Case study: a helical minibinder against an FkbM family methyltransferase

The target is an FkbM family methyltransferase from Methanobrevibacter.

Target sequence: MHYKERNKSLSKNNKKLKKKNKKLKKDLRKRKKELKLAESKANMTLREKYDNDYERFSYFCDKGQMDFYFDENFEDKLKEVTKNLDSKEKYFYKYLFLRSLFVNFIRKDTFYTEEELEIQKEFTEFRKNNIEGNNIAGFKFSGGYNLHPFIGFSLDETSLDYLKDKDIIDAGAFTGDTSLPLSKLTNANVYAFEPFDESYELLNKNINDNDIKNIVPVKKSLGNIDGTRSLYLAGQNVQGITSDADFREYDVELKVDEAKIDTFVKENNLNVGFIIVDVEGAELDLLEGAKNTIITQKPILTISIYHRMKDFAEIIPWIANLDLGYEFKILRESPWSLLSDTSVLCIPKEFKK

Starting binder sequence: MKLLILFLAKESDDDEEFKELLKEYAKEADDDDNAFIIFVKIFRYLLVKVADDEEKKEKLGKVFMKAFEKGDDEDEIEELAKELIEIAK

Co-folded model of the target and the binder:
């Protein structure tokens, strides 16, 4: 009854456990497949119902935004974002994602965070106290504008000290609504990139009307090439075009000069401290053309993440994967929209106390 | 959000497919990021049931958003789970 019988019994039990383990693994795979099928059926049913209601979504949604909400890979994409965020920003990102899902079913005014409601009060008070006719916060201003740049850029004192002698790049300068306040943050230059004729003319007018000496307007887009680029109007997210609804209804081809930030920075020997990016869905292309500048100079970044849901999911991981020590803060540049006017502020960790 | 999943499973006697989904989801919901993804999947599943009723869609969205905000309040989450199942009937 000794060692030999005990060893035989253990060997027999080991074979039984191996067979049971194989069966359990097979059953688990089958159940996971059935769960995935049920999820896929619900997802496809929902997608079909809303494909006919595509125009009900926010005017700032591109045609591919619905694909993200129903993408089978959305869980991996969301995890890539949230792993790079602290707990406060992680909660806010999740909140914005949920709210963006509800954009066509849920009334906007019932789903603001307490922080957003406070920002709404601040914007309302700022408007009352700082806007009289064409005067916006002491600037004489012509054309369309966003209010938030005149309020501020959410930069702490350490970041502001860092910027005092650094060049700033304003990508998608529009009428100069961002460049004018930026010009007060540095003794160096603000390079304001705007490729469209009407916006570029307003940019120059606003610079001149305020006698600003350190804004350099550049009539180019910023992206991933040096050369001529064809740009097309997308009806949902039209920015930087100041007039005609007819352009929104057509695929209008416009040819503009484009540069990479890396090329522009190298050719002009710039020391870049801050890059602001609002280029109407070309944000990832711009980042690719700026990669060497970002790696070597580690500027502060503010980047729109709302023009495409791809941007909402991929910009933060793109920057984080450079492994440069950036930390992220999600900004609401208009506190009344549900998703639109959302950006990410990226600050190198060494600036944080 | 795991609390919501567990209470929804408790209240879902009328939909065996959904109850089985919720049981599987609960096994993976200890991680906050997984729990959030599951929360989104539950919303999409329930939205199908009410997709043709604008009033129910609005109620569903409001209750879901409140459930996300109240996350750890066990008594409120239990009541919100009951409300979600009632809306989706």
């Amino acid at each position: 009854m000794h060692y030999k019988e005990r060893n035989k019994s253990l060997s027999k039990n080991n074979k039984k456990l191996k067979k049971k383990n194989k069966k359990l693994k097979k059953d688990l795979r089958k159940r996971k497949k059935e769960l995935k099928l049920a999820e896929s059926k619900a997802n496809m049913t929902l997608r079909e119902k809303y494909d006919n209601d595509y125009e009900r979504f926010s005017y700032f949604c591109d045609k591919g935004q619905m694909d993200f909400y129903f993408d089978e890979n959305f869980e991996d994409k969301l995890k890539e974002v949230t792993k790079n965020l602290d707990s406060k920003e992680k909660y806010f990102y999740k909140y914005l994602f949920l709210r963006s899902l509800f954009v066509n079913f849920i009334r906007k005014d019932t789903f603001y965070t307490e922080e957003e409601l406070e920002i709404q009060k601040e914007f309302t008070e700022f408007r009352k106290n700082n806007i009289e006719g064409n005067n916006i916060a002491g600037f004489k201003f012509s054309g369309g504008y966003n209010l938030h740049p005149f309020i501020g850029f959410s930069l702490d004192e350490t970041s502001l000290d860092y910027l005092k002698d650094k060049d700033i790049i304003d990508a998608g300068a529009f009428t100069g609504d961002t460049s004018l306040p930026l010009s007060k943050l540095t003794n160096a230059n603000v390079y304001a990139f705007e490729p469209f004729d009407e916006s570029y003319e307003l940019l120059n007018k606003n610079i001149n009307d305020n006698d600003i000496k350190n804004i350099v307007p550049v009539k180019k887009s910023l992206g991933n090439i040096d050369g001529t680029r064809s740009l097309y109007l997308a009806g949902q997210n039209v920015q930087g075009i100041t007039s005609d609804a007819d352009f929104r209804e057509y695929d209008v081809e416009l040819k503009v000069d484009e540069a990479k930030i890396d090329t522009f920075v190298k050719e002009n020997n710039l020391n870049v401290g801050f890059i602001i990016v609002d280029v109407e869905g070309a944000e990832l292309d711009l980042l690719e053309g700026a990669k060497n500048t970002i790696i070597t100079q580690k500027p502060i970044l503010t980047i729109s993440i709302y023009h495409r849901m791809k941007d909402f999911a991929e910009i933060i991981p793109w920057i984080a994967n450079l492994d440069l020590g950036y930390e992220f803060k999600i900004l609401r540049e208009s506190p009344w929209s549900l998703l639109s006017d959302t950006s990410v502020l990226c600050i190198p960790k060494e600036f944080k106390k | 959000m795991k609390l919501l999943i567990l209470f929804l499973a408790k209240e879902s006697d009328d939909d065996e497919e959904f109850k089985e989904l919720l049981k599987e989801y609960a096994k993976e919901a200890d991680d906050d990021d997984n729990a959030f993804i599951i929360f989104v999947k539950i919303f999409r599943y329930l939205l199908v049931k009410v997709a043709d009723d604008e009033e129910k869609k609005e109620k569903l969205g409001k209750v879901f958003m409140k459930a996300f905000e109240k996350g750890d309040d066990e008594d409120e989450i239990e009541e919100l789970a009951k409300e979600l199942i009632e809306i989706a009937k």

The structures and the verdicts on binding were all computed, by predicting each complex and judging its interface, and none was measured in the laboratory.

The first round combined K57L, K62E and M65A, all on the binder's helix 4. The complex of this variant with the target appears far less stable, by prediction, than the baseline. M65 had lain against the target's Y95, L98, R99, F102 and F111; A65 kept only F102 and F111. K62 had rested on F111, which E62 merely grazed. L57 lost a like-charge approach to the target's R56 and lightly touched F105 and I106. The shorter side chain at 65 probably left a hydrophobic surface poorly covered, though the three mutations were not separated. The baseline stayed as it was.

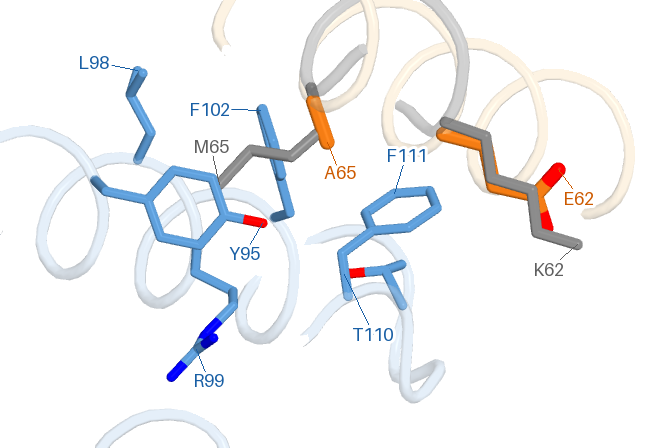
M65A and K62E on the binder, near the target's Y95, L98, R99, F102, T110 and F111, with the old side chains gray, the new ones orange and the target's residues blue. In every panel, a dashed line is a polar contact in that particular model; a bond that most other predictions lack is treated as absent in the text.

The second round carried E17F on helix 2, I37R on helix 3 and D52W in the loop after it. This variant is predicted to bind the target far worse. I37 had sat against the target's F74, E75 and K79, whereas R37 kept only E75. W52 gave up a salt bridge with K49 for contact with K49 and F57, and F17 gained L35 and A38. The binder's K41 also lost its salt bridge with E75. A likely factor is the positive charge of R37, placed where a greasy side chain had met F74. The baseline was unchanged.

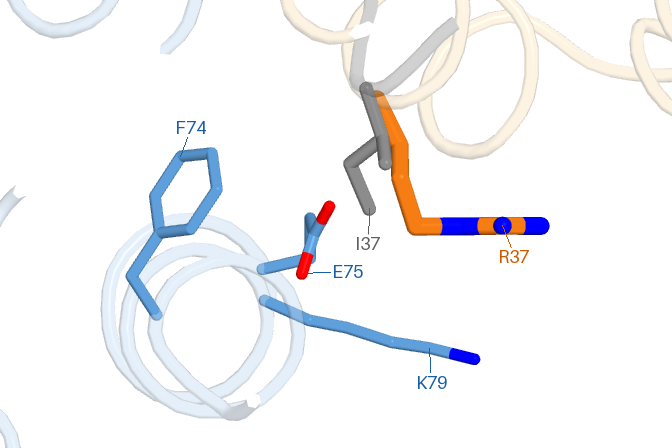
I37R on the binder, facing the target's F74, E75 and K79.

Next came E20D on helix 2 with E54D and K62R on helix 4. With these mutations, the binder is expected to bind about as tightly as the baseline. D20 kept the salt bridge with the target's R31. D54 lost the one E54 had made with R56, while R62 stayed against F111 and added a salt bridge with D109. All three mutations preserve charge, which may be why so little changed, and the gain at 62 may have offset the loss at 54. With no improvement predicted, the baseline was kept.

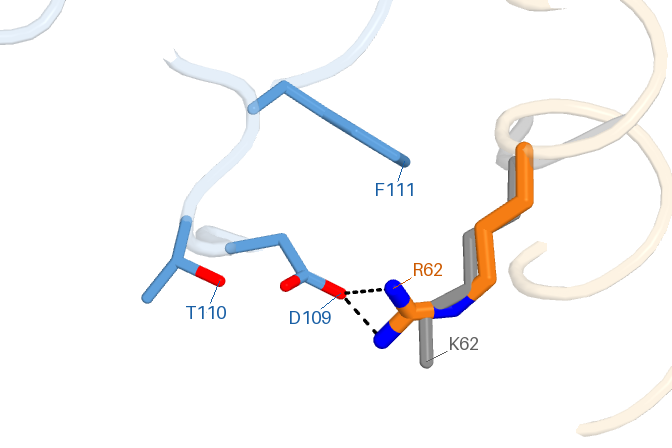
K62R on the binder, beside the target's D109, T110 and F111.

The fourth round joined F36N and I37V on helix 3 with E58R on helix 4. Put simply, this set is predicted to make the binder stick to the target much less tightly. In the baseline, F36 met K94, F97 and L98 of the target, I37 met F74, E75 and K79, and E58 had no lasting contact. The variant gave no reliable placement on the target, so its new contacts cannot be read. Polar N36 in place of an aromatic ring is a plausible cause, but not an isolated one. The baseline remained.

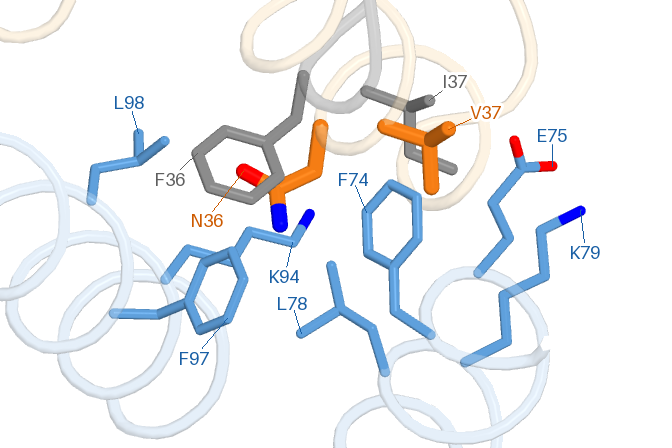
F36N and I37V on the binder, near the target's F74, E75, L78, K79, K94, F97 and L98.

Round five tested F36Y and K41F on helix 3 with K57I on helix 4. Predicted affinity after these mutations stands below that of the baseline. Y36 kept K94 and F97, traded L98 for L78, and added an H-bond to the backbone of K94. K41 had held salt bridges with the target's E39 and E75; F41 simply lay against A38 and E39. I57 escaped the nearby R56 and reached F105. The loss of a positive charge between two acidic residues is the likeliest weakness. The baseline was retained.

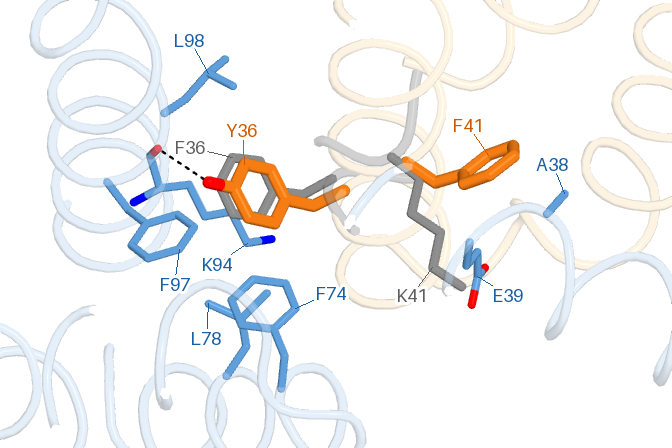
F36Y and K41F on the binder, near the target's A38, E39, F74, L78, K94, F97 and L98.

The sixth round brought Y25N on helix 2, V48M near the end of helix 3, and D52Y in the following loop. The complex carrying them appears, in the modelling, less stable than the baseline. Y25 had covered L35 and E39 of the target and H-bonded to E39; N25 kept no lasting contact. M48 lost V48's contacts with A42, T45 and L46, and Y52 exchanged the K49 salt bridge for L35. The whole binder also moved on the target, so no single mutation can be blamed. The baseline stood.

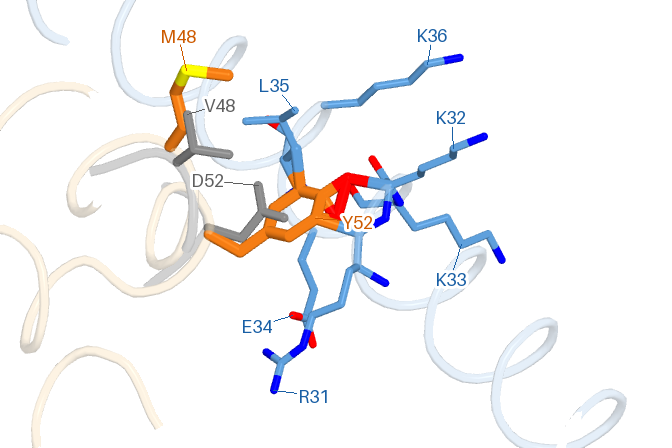
D52Y and V48M, with the old binder laid onto the new pose, near the target's R31, K32, K33, E34, L35 and K36.

Round seven placed L21K on helix 2, F36H on helix 3 and G61R on helix 4. The triple variant is predicted to bind the target far worse. L21 had touched the target's L35, F36 had covered K94, F97 and L98, and G61 had only brushed F102 and I106. No trustworthy pose came back, so the new side chains' contacts are unknown. Two added positive charges and a more polar ring at 36 may suit these largely hydrophobic contacts poorly. The baseline carried on.

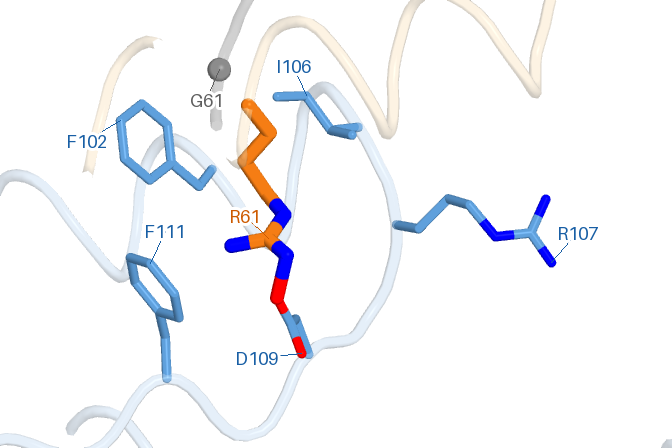
G61R on the binder, near the target's F102, I106, R107, D109 and F111.

The eighth round set N34S and F36N on helix 3 beside G61Y on helix 4. With them, the binder is expected to bind far less tightly. N34 had H-bonded to the target's K79, F36 had made its usual contacts with K94, F97 and L98, and G61 had little more than passing contact with F102 and I106. Again the binder could not be placed with confidence. Loss of the greasy ring at 36 is a reasonable suspect, though bulky Y61 may also have contributed. The baseline did not change.

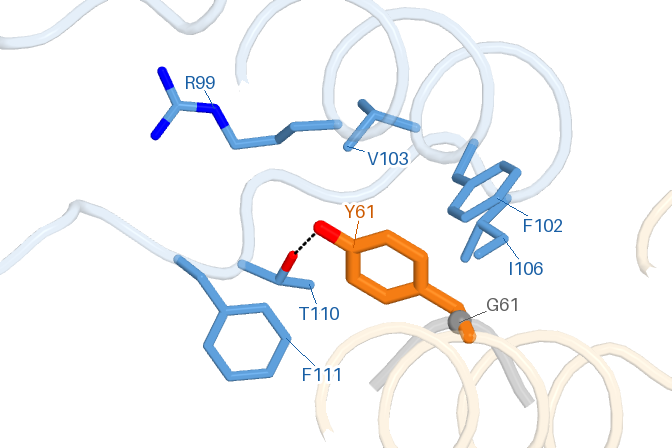
G61Y on the binder, near the target's R99, F102, V103, I106, T110 and F111.

Round nine used Y25F on helix 2 with G61L and M65Q on helix 4. Put simply, these mutations are predicted to make the binder stick to the target less tightly. F25 still met L35 but lost E39, including the H-bond. L61 settled against F102 and I106, and E58 gained a salt bridge with K108. Q65, however, kept only F111 of M65's five partners. Those gains evidently did not make up for the losses, perhaps because polar Q65 suits its hydrophobic neighbors less well. The baseline was kept.

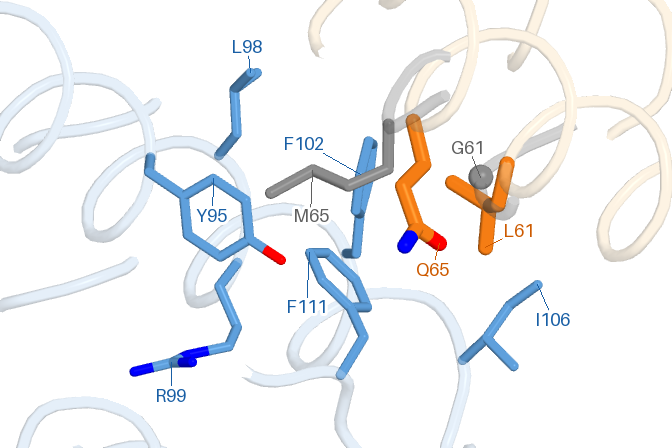
M65Q and G61L on the binder, near the target's Y95, L98, R99, F102, I106 and F111.

The tenth round changed three helix 3 residues: F36Y, F43L and Y45E. Predicted affinity stands below that of the baseline. Y36 held on to K94, F97 and L98 and gained an H-bond to the backbone of K94. L43 kept F102 and added L101, while E45 still made only slight contact, now with A38 and A42. Elsewhere, L47 lost L46, and E54 came close to the like-charged D53. The contacts at the mutated positions do not explain the drop. The baseline stayed in place.

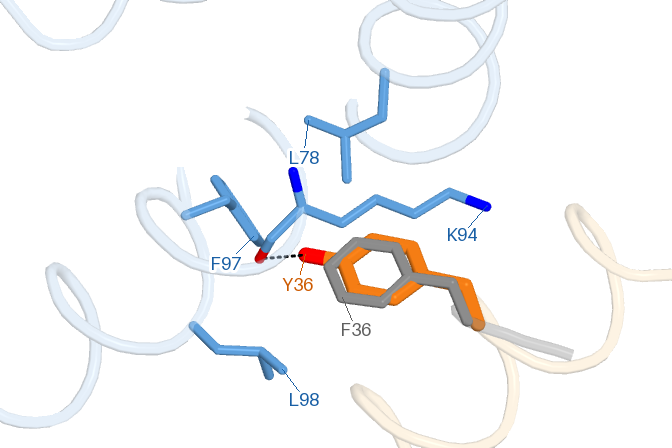
F36Y on the binder, near the target's L78, K94, F97 and L98.

Round eleven combined D33R and K41V on helix 3 with D52K in the loop. The resulting complex appears far less stable than the baseline, as predicted. D33 had H-bonded to the target's T82 and paired with K94, K41 had paired with E39 and E75, and D52 had paired with K49. The variant had no dependable pose. Reversing the charge at 33 and 52 would set positive side chains toward lysines, and V41 cannot form salt bridges, so lost charge matching is the likely reason. The baseline was untouched.

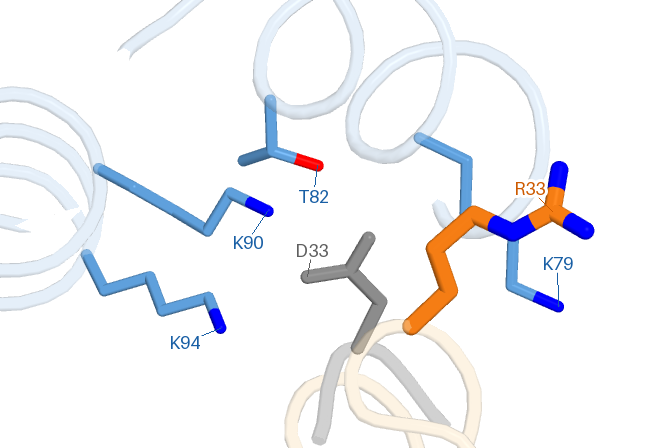
D33R, with the variant laid onto the earlier design's pose, near the target's K79, T82, K90 and K94.

In round twelve, D33G on helix 3 joined E58D and F68L on helix 4. This variant is predicted to bind the target far worse. G33 only skimmed K79 and T82, although neighboring D32 took up a salt bridge with K94. L68 kept Y91, K94 and Y95 but lost L98, and the binder's E69 lost its H-bond and contact with Y95. D58 lightly touched I106. Missing polar contacts at 33 and a smaller, non-aromatic side chain at 68 could both have hurt. The baseline held.

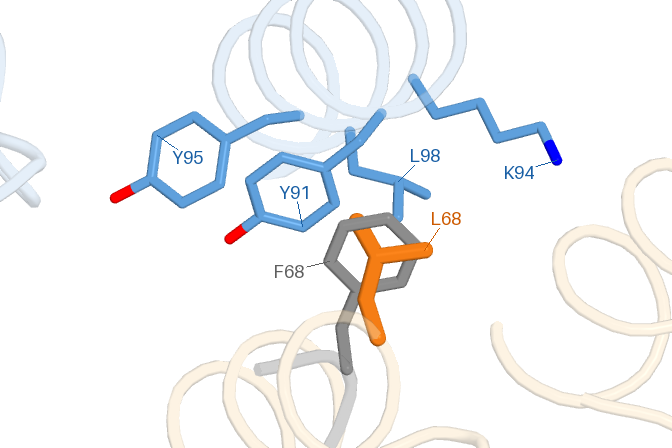
F68L on the binder, near the target's Y91, K94, Y95 and L98.

Round thirteen took F43Y and R44K on helix 3 with A51S in the loop. With these mutations, the binder is expected to bind more tightly. Y43 kept F102 and added L101. K44 preserved the H-bonds to N43 and to the backbone of Y69, and stayed against L46, though it gave up F74. S51 still lay against K49, and F36 gained L78. The improvement may reflect the extra hydrophobic contact, with the positive charge at 44 retained. All three mutations passed into the new baseline.

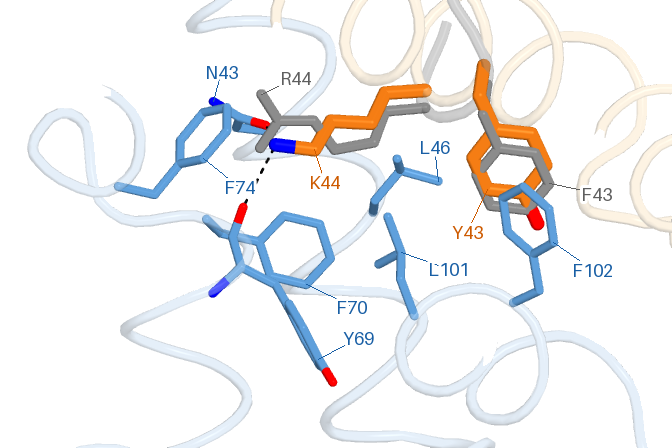
R44K and F43Y on the binder, near the target's N43, L46, Y69, F70, F74, L101 and F102.

Round fourteen added L22A on helix 2, L47A on helix 3 and G61S on helix 4. Put simply, they are predicted to make this binder stick to the target more tightly. Position 22 had no lasting target contact before or after. A47 still met L46 and F105 despite its smaller size, and S61 now lay against F102 and F111. V50 and S51 both gained F105, while K57 came near the like-charged R107. Closer contact around F105 may account for the gain. These mutations, too, joined the baseline.

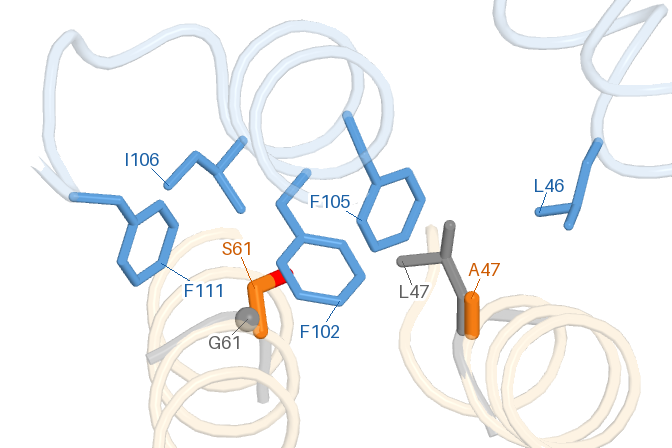
L47A and G61S on the binder, near the target's L46, F102, F105, I106 and F111.

Round fifteen tried Y25I on helix 2 with S61T and F68M on helix 4. Predicted affinity stands far below that of the baseline. I25 lost both L35 and E39. T61 kept F102 and F111 and gained I106, and M68 touched the same four residues as F68: Y91, K94, Y95 and L98. Meanwhile, K57 and E58 lost I106. The loss of Y25's ring and hydroxyl is the clearest deficit, though the aromatic ring at 68 was lost as well. The baseline remained the previous round's design.

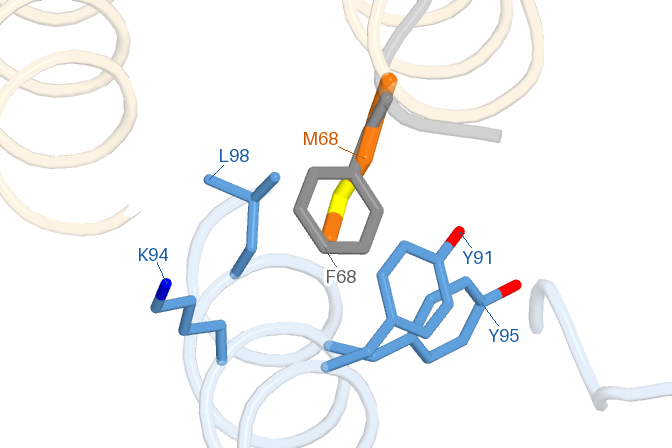
F68M on the binder, near the target's Y91, K94, Y95 and L98.

The sixteenth round brought together E24Q on helix 2, Y43A on helix 3 and K62A on helix 4. The complex with all three appears, in prediction, far less stable than the baseline. Q24 kept L35 but lost R31, although E20 formed a salt bridge with R31. A43 kept F102 and lost L101, and A62 only grazed D109 and F111. I37, A47 and V50 each lost a contact as well. Trimming two side chains probably thinned the interface. The baseline was left unchanged.

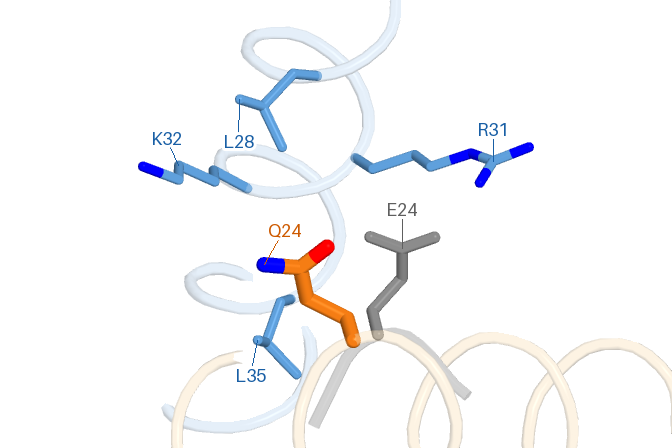
E24Q on the binder, near the target's L28, R31, K32 and L35.

The best design overall is therefore the baseline formed in round fourteen, carrying L22A, F43Y, R44K, L47A, A51S and G61S. It is predicted to bind far more tightly than the starting binder.

Final binder sequence: MKLLILFLAKESDDDEEFKELAKEYAKEADDDDNAFIIFVKIYKYLAVKVSDDEEKKEKLSKVFMKAFEKGDDEDEIEELAKELIEIAK

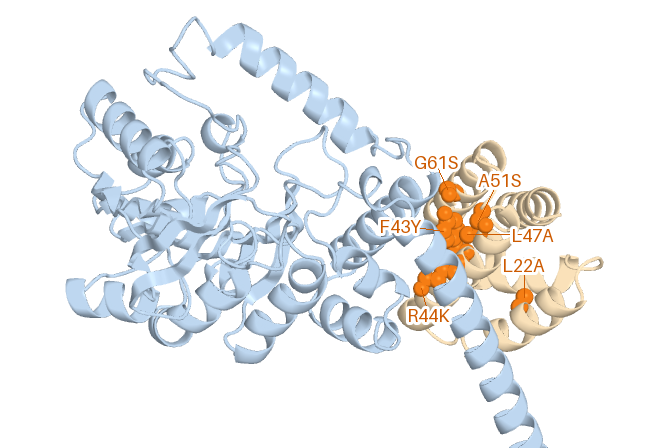
The whole final complex, with the target pale blue, the binder pale orange and the side chains that differ from the start shown as orange spheres.

The predictions favor a binder that covers the target's hydrophobic helices and matches the charges around them. F36, M65 and F68 carry much of the hydrophobic contact. Every replacement tried at these positions came in a losing set, even F36Y and F68M, which kept most or all of the contacts, so large hydrophobic side chains are the safest choice, with aromatic ones at 36 and 68. I37 belongs with them. At 43, tyrosine was part of an improvement, while leucine and alanine fell in losing sets.

Charge matters at the edges. An acid at 33 suits T82 and K94, lysine at 41 suits E39 and E75, and an acid at 52 suits K49. Y25 offers both a ring and an H-bond to E39, and none of its three replacements held up. Position 62 accepted arginine for lysine, but glutamate and alanine came in losing sets.

Small side chains appear to suit 47 and 61: alanine and serine there were part of an improvement, while arginine, tyrosine, leucine and threonine at 61 all came in losing sets. What to avoid, then, is polar or shortened side chains against the hydrophobic helices, positive charge facing the target's lysines, and bulk at 61. Because mutations were always tested in threes, these remain leanings rather than proven single effects.